Nanobody mutations at the surface of NrdI

The target is the protein NrdI from Hyphomicrobiales. The site lies toward its C-terminal end, where strands, helices and loops present both hydrophobic and charged side chains.

Target sequence: MPLIYYYSSATGNTHHFVEQLGCRTIRLNKGLPNDQVFEPFVLIVPTYAGAEGQGAVPKRIIQFLNEQQSRSHLLGVIAGGNRSFGWTYGLAGKIIAQKCSVPCLYRFELRGTNEDVRRVKNGLRYLWNRK

Starting nanobody: QVQLQESGGGLVQAGGSLRLSCAASGTLDDDYDNGWYRQAPGKERELVAGISSYGSTYYADSVKGRFTISRDNAKNTVYLQMNSLKPEDTAVYYCAVHEFGNAFGFGTPPYWGQGTQVTVSS

The predicted pose of the binder on its target:
Amino acid sequence: MPLIYYYSSATGNTHHFVEQLGCRTIRLNKGLPNDQVFEPFVLIVPTYAGAEGQGAVPKRIIQFLNEQQSRSHLLGVIAGGNRSFGWTYGLAGKIIAQKCSVPCLYRFELRGTNEDVRRVKNGLRYLWNRK
Amino acid sequence: QVQLQESGGGLVQAGGSLRLSCAASGTLDDDYDNGWYRQAPGKERELVAGISSYGSTYYADSVKGRFTISRDNAKNTVYLQMNSLKPEDTAVYYCAVHEFGNAFGFGTPPYWGQGTQVTVSS
């Protein structure tokens, strides 16, 4: 059974996408203390836009991944974004993949399409069934 | 456009070793991922090993501990070292290049090589 940790801003785009996956989910909220992680998970995050890419990763996600317990269970990252931002599209996924040495599994725009949901559901099922 | 050239396949006895190579040419972003897939007769193509642009690796359970994927960025070449080969490893092996954000085939289909035959005899 796939486990998803995610963060979603006030727009709710990432939340809307994640709710369509039908997985176990844990939403990381702004200002909450770090949770203890005891099992493998995939992280789904939005990308915050900046002129030079500064601040692309939500600060709550940075805090969460600074804990070794969380980082050691991360299987990969899925990033939301907006192609209209050009080179910063999905930049949070790139930064996390680099810093945590995990794959960036998928990128989607805004709240995602039905095709995005289908592909990610299939990919997550495959990833967890490969034991 | 990316072109992939596989080499290193062949016939080997069970217990033996082979090293597959895949040289990439064309325009590649620095942040691409690589995969080795295989397809046995009558079966679907399956991911055997993957390596991300940041060094994380994946192996199918059937090959874990026997196969090693590696990458030489200076040569734009990815390798699959296959040790302790078994007859069930017999297949056409394909290398693939994934654009960033498409690891393990979640999204857009990867670029593929032409394939190289690996045959493991008893």

Residues are numbered sequentially along each chain, not by an antibody scheme. All structures and outcomes come from computing and comparing models of the complex, not from measurement. Each candidate mutates the baseline, meaning the best nanobody so far.

What does p.Phe106Tyr do to a CDR3 ring that rests against target Leu105, Tyr106, Val120, Gly123 and Leu124? Predicted affinity decreases. The candidate has no reliable pose, but a hydroxyl may be costly to bury in this largely hydrophobic patch.

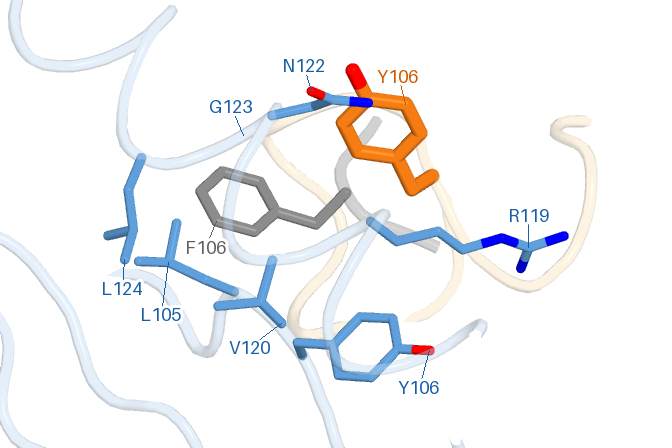
Mutation p.Phe106Tyr, with the old side chain gray, the new one orange, and target residues including Leu105 and Val120 blue. Dashes in these pictures mark polar contacts in a single prediction; the discussion ignores those that don't recur across predictions.

What about p.Gly101Gln with p.Asn102Asp, where the glycine grazes target Cys104 through Arg107 and the asparagine pairs backbones with Cys104? The pair lowers predicted affinity. The new contacts are uncertain; the loop may need glycine's flexibility or tolerate the added charge poorly.

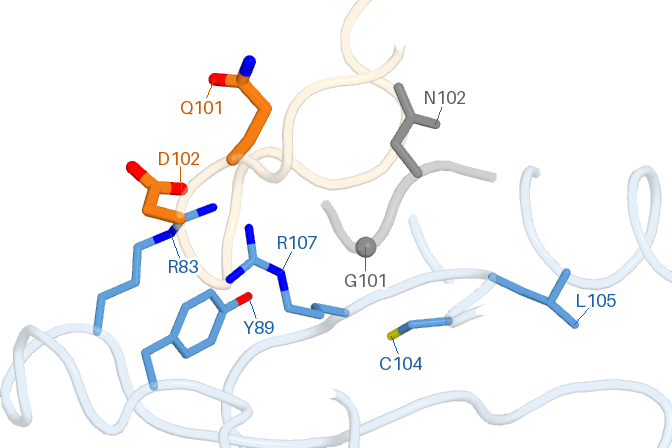
Mutations p.Gly101Gln and p.Asn102Asp, with target Cys104, Leu105 and Arg107.

How do p.Tyr58Val and p.Phe106Ile fare, replacing a CDR2 tyrosine hydrogen-bonded to target Arg130 and the ring on the hydrophobic patch? Affinity is predicted to decrease. The nanobody cannot be placed with confidence, though the shorter, branched side chains plausibly fail to reach what the rings touch.

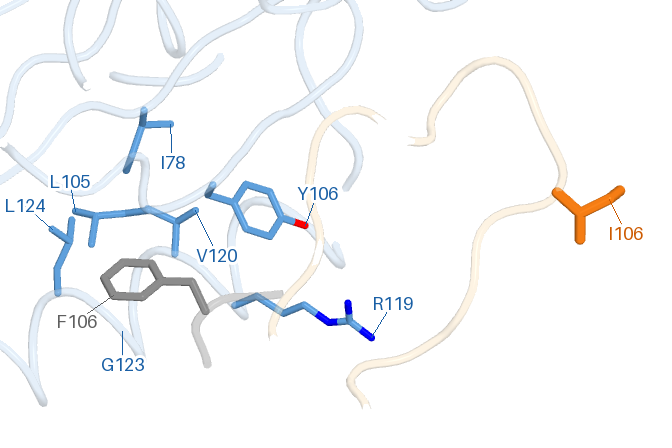
Mutation p.Phe106Ile, with target Leu105, Val120 and Leu124.

What happens when p.Ala103Phe enlarges a small CDR3 residue lying against target Leu105? Predicted affinity increases greatly, and this becomes the baseline. The phenylalanine covers target Pro103 and Leu105 and forms a backbone hydrogen bond with Leu105, while binder Phe104 leaves Pro103. The extra nonpolar surface probably helps hold the loop along the target's backbone.

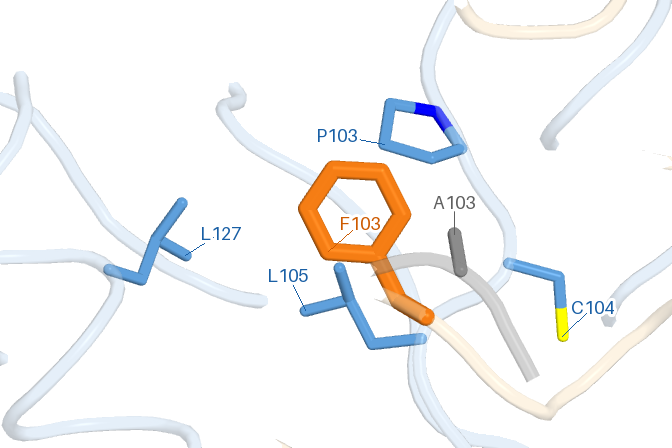
Mutation p.Ala103Phe, with target Pro103, Cys104 and Leu105.

What follows from p.Tyr58Leu and p.Phe106Leu, with the tyrosine now only brushing target Pro103 and the phenylalanine still on the hydrophobic patch? Predicted affinity increases, and both are carried forward. In a shifted pose, binder Leu58 meets target Tyr126, and binder Leu106 meets target Tyr106 and Arg119. Binder Tyr54 trades target Ala97 and Gln98 for Val102, while the backbone of binder Tyr59 bonds to target Tyr126 and Asn129. The gain may come from this reseating of CDR2.

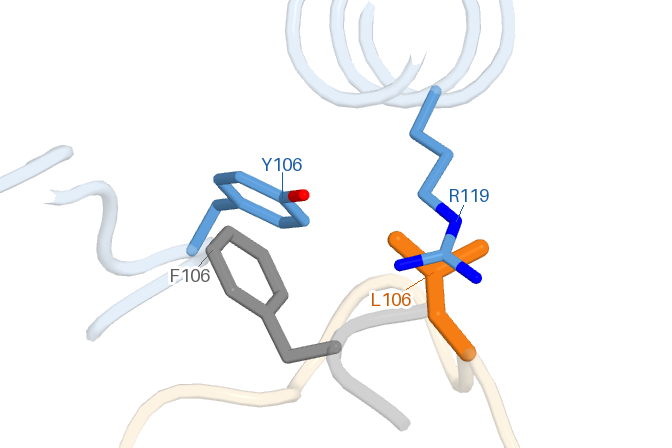
Mutation p.Phe106Leu, with target Tyr106 and Arg119.

And p.Tyr59Phe with p.Leu106Gly, where the tyrosine lies against target Asn129 and Arg130 and the leucine against target Tyr106 and Arg119? Together they raise predicted affinity and join the baseline. Binder Phe59 keeps the tyrosine's packing and backbone bonds, while Gly106 hardly reaches target Arg119. These contacts do not explain the gain. A large residue at binder position 106 may be dispensable because binder Phe104 now covers much of the hydrophobic patch.

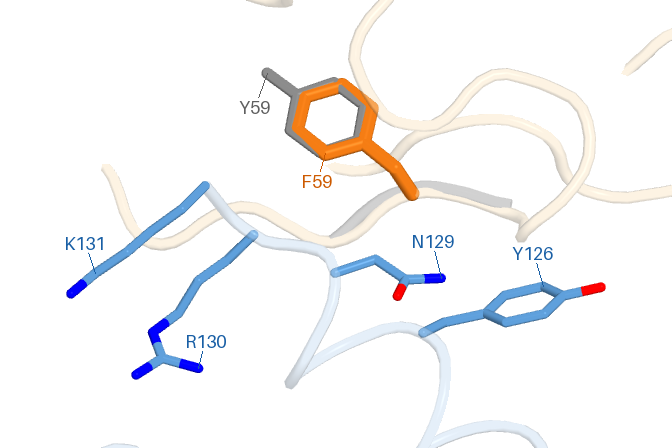
Mutation p.Tyr59Phe, with target Tyr126, Asn129 and Arg130.

What if p.Phe103Gly and p.Phe104Arg replace the ring on target Pro103 and Leu105 and its neighbor on target Leu105, Val120, Gly123, Leu124 and Leu127? The result is a decrease in predicted affinity. The nanobody sits differently, its Gly103 bonding to the backbone of target Gly123 and its Arg104 finding no lasting partner. Neither glycine nor a charged chain seems able to replace the nonpolar packing.

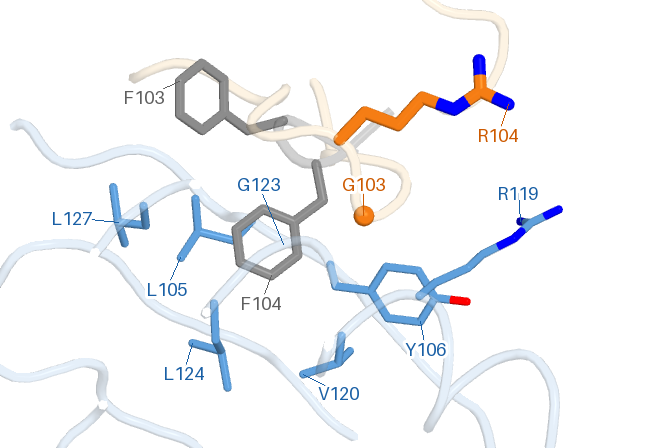
Mutations p.Phe103Gly and p.Phe104Arg, with target Leu105, Gly123 and Leu124.

What comes of p.Asp31Thr and p.Phe100Glu, given that the CDR1 aspartate skims target Gln98 and the ring lies against target Lys94, Cys104 and Arg107? Predicted affinity decreases sharply. The pose shifts and binder Thr31 has no stable contact, although Glu100 still touches target Lys94 and keeps a backbone bond to Arg107. These basic residues may favor a ring against their long carbon chains over an opposite charge.

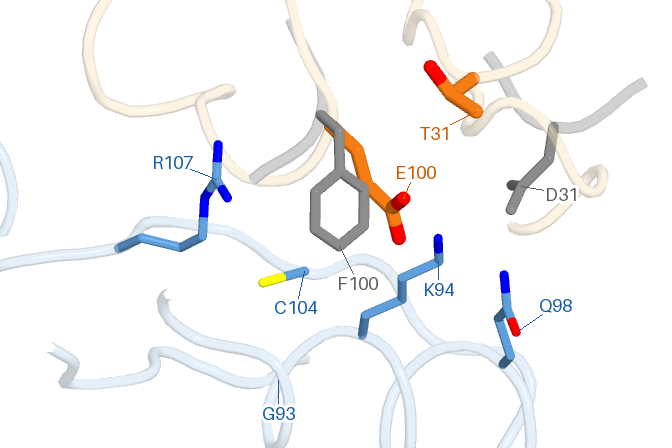
Mutations p.Asp31Thr and p.Phe100Glu, with target Lys94, Gln98 and Arg107.

How does the baseline respond to p.Leu58Tyr and p.Phe103Gly, which alter its contacts with target Tyr126 and with Pro103 and Leu105, respectively? A large decrease in affinity is predicted. In a different pose, binder Tyr58 lies on target Glu52 and Trp87, and Gly103 scarcely meets the ring's former partners. Losing that ring probably removes an anchor, though the tyrosine may contribute.

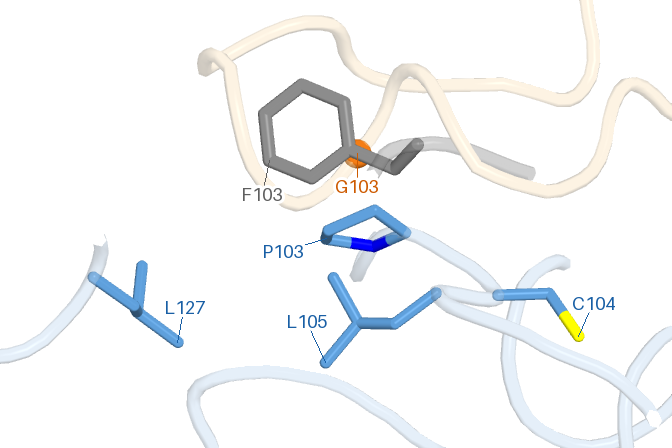
Mutation p.Phe103Gly, with target Pro103, Leu105 and Leu127.

What do p.Ser56Val and p.Phe59Leu change, where the serine touches target Pro103 and the ring touches target Asn129 and Arg130? They decrease predicted affinity. Valine still meets Pro103, and leucine keeps the backbone bonds but loses Arg130. Hydrogen bonds from binder Lys64 to target Asn129 and binder Phe103 to target Cys104 also disappear, suggesting a looser fit.

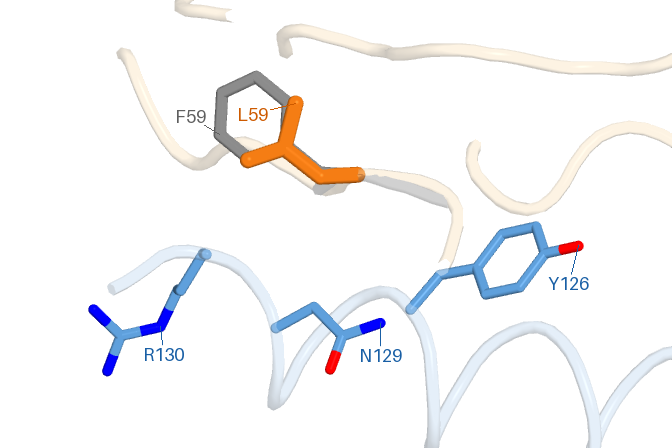
Mutation p.Phe59Leu, with target Tyr126, Asn129 and Arg130.

What is the effect of p.Tyr54Asp alone, at a CDR2 ring resting on target Ser101 and Val102? Predicted affinity falls steeply. Aspartate only grazes target Ala97 and Gln98, and the shifted nanobody loses CDR2 contacts with target Pro103 and Tyr126. A short, charged side chain appears ill suited to this uncharged stretch.

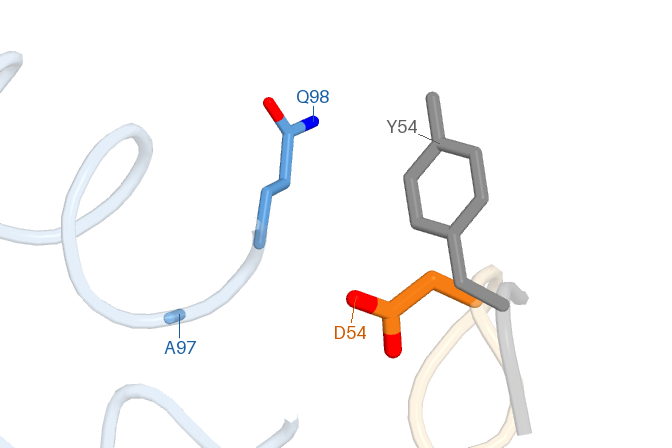
Mutation p.Tyr54Asp, with target Ala97 and Gln98.

What about p.Tyr54Phe with p.Phe104Ser, changing that same tyrosine and the ring on the hydrophobic patch? Here predicted affinity decreases greatly. The nanobody adopts another pose, with its Phe54 on target Arg83, Gly86 and Tyr89 and its Ser104 backbone bonded to target Arg130. Serine is probably too small and polar to hold the patch.

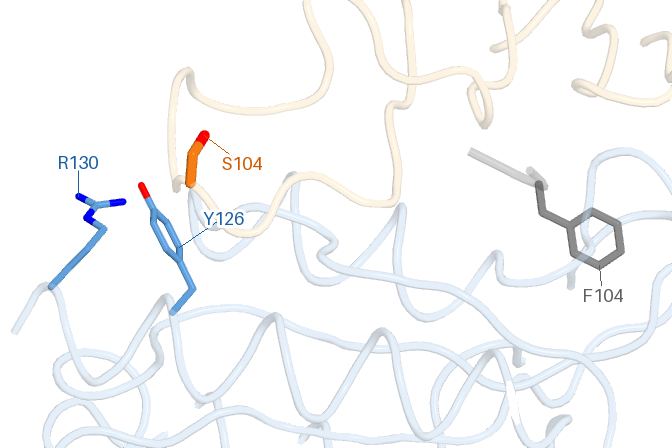
Mutation p.Phe104Ser, with target Tyr126 and Arg130.

Where do p.Asp31Pro and p.Tyr54Asn lead, starting from a faint contact with target Gln98 and packing against target Ser101 and Val102? Predicted affinity is essentially unchanged, so the baseline stays. Proline has no persistent partner, while asparagine touches target Ser101 and hydrogen-bonds to its backbone. That neutral polar contact may compensate for the missing ring.

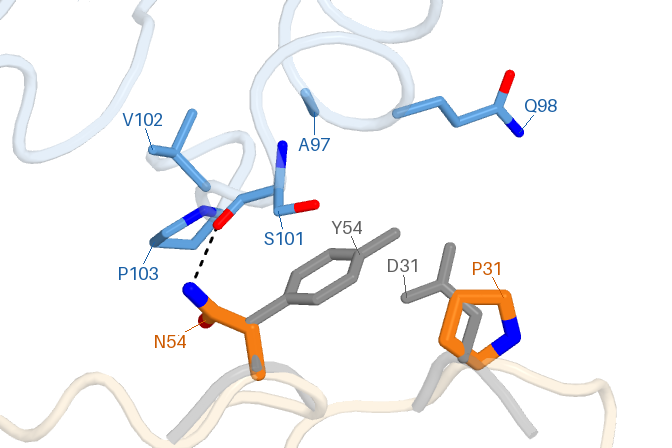
Mutations p.Asp31Pro and p.Tyr54Asn, with target Gln98, Ser101 and Val102.

How do p.Tyr54Phe and p.Phe104Met perform, again replacing the residues on target Ser101 and Val102 and on the hydrophobic patch? They bring a large drop in predicted affinity. Binder Phe54 retains only Ser101, and Met104 keeps the backbone bond to target Leu105 but misses Val120 and Leu127. A flexible chain may fill the patch less fully than a ring, although the lost tyrosine hydroxyl could also matter.

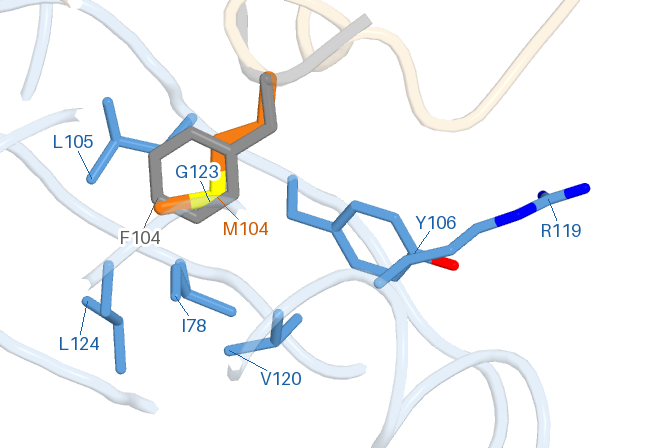
Mutation p.Phe104Met, with target Leu105, Val120 and Leu124.

And if p.Tyr54Arg and p.Phe104Pro replace the same rings, beside target Val102 and Leu105? Predicted affinity decreases markedly. In a different pose, binder Arg54 lies near the like charge of target Arg83, and binder Pro104 touches target Tyr126. Proline lacks both an aromatic face and an amide hydrogen, so it may disrupt packing and backbone pairing together.

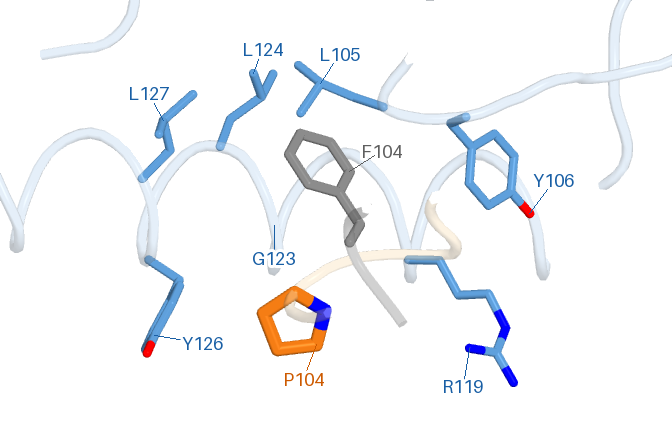
Mutation p.Phe104Pro, with target Leu105, Tyr126 and Leu127.

What results from p.Ser52Met and p.Phe100Gln, where the serine meets target Pro103 and the ring meets target Lys94, Cys104 and Arg107? Computed affinity decreases substantially. Methionine stays on Pro103, but glutamine keeps only Lys94. The shifted pose gains a salt bridge from binder Asp31 to target Lys94 yet separates binder Leu58 and Phe59 from target Tyr126. Crowding by methionine, loss of the ring, or both could be responsible.

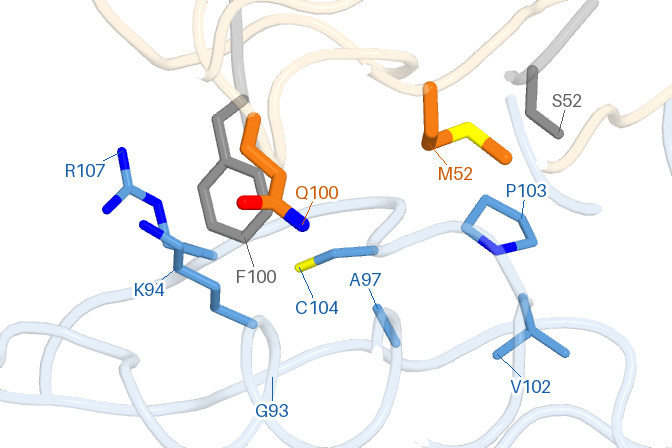
Mutations p.Ser52Met and p.Phe100Gln, with target Lys94, Pro103 and Arg107.

What happens with p.Leu58Glu and p.Phe100Trp, at the leucine on target Tyr126 and the ring against target Lys94, Cys104 and Arg107? Affinity is predicted to decrease strongly. No dependable pose emerges, so the cause is uncertain: glutamate may pack poorly against the tyrosine, or tryptophan may be too bulky.

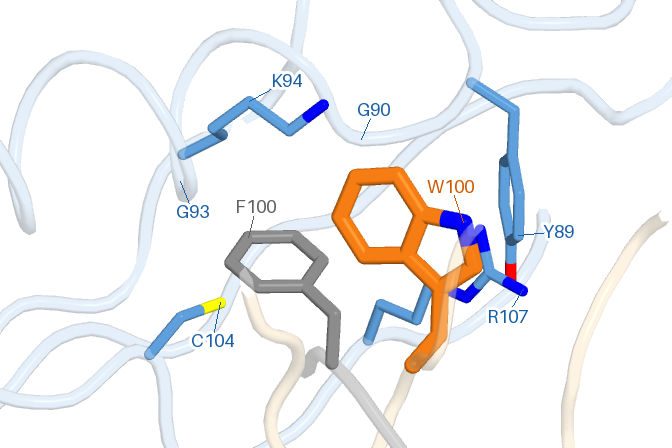
Mutation p.Phe100Trp, with target Lys94, Cys104 and Arg107.

The best design overall carries p.Tyr58Leu, p.Tyr59Phe, p.Ala103Phe and p.Phe106Gly relative to the start. Its predicted affinity is far higher, and its interface is modelled with confidence.

Final nanobody: QVQLQESGGGLVQAGGSLRLSCAASGTLDDDYDNGWYRQAPGKERELVAGISSYGSTLFADSVKGRFTISRDNAKNTVYLQMNSLKPEDTAVYYCAVHEFGNFFGGGTPPYWGQGTQVTVSS

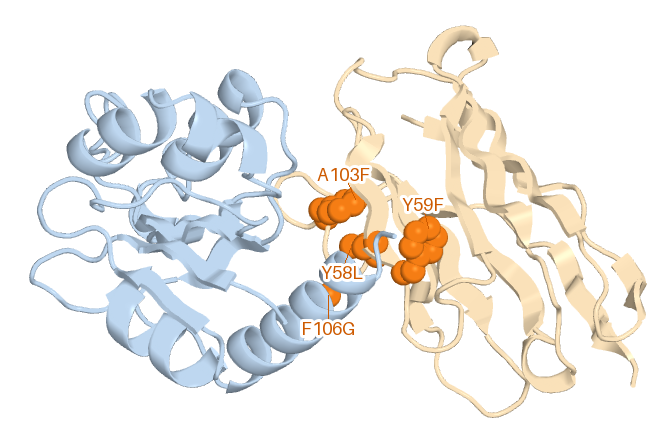
The whole final complex, with the target pale blue, the binder pale orange and side chains that differ from the start as orange spheres.

Against this target, the predictions favor a CDR3 that pairs its backbone with target Cys104 through Arg107, using binder Gly101, Phe103 and Phe104, and presents phenylalanines at positions 100, 103 and 104. The evidence is clearest for binder Phe103, whose benefit appears in isolation; the other rings are replaced only alongside further mutations. Once binder Phe104 covers the hydrophobic patch, position 106 can be glycine.

In CDR2, the models favor small residues at 52 and 56 against target Pro103, tyrosine or perhaps asparagine at 54, leucine at 58 against target Tyr126, and phenylalanine at 59 against target Asn129 and Arg130. The nanobody's framework adds a salt bridge from Asp61 to target Arg125 and a hydrogen bond from Lys64 to target Asn129. The predictions argue against replacing the final CDR3 rings or putting charge at binder positions 54, 58, 100 or 104, even where an opposite charge lies nearby on the target.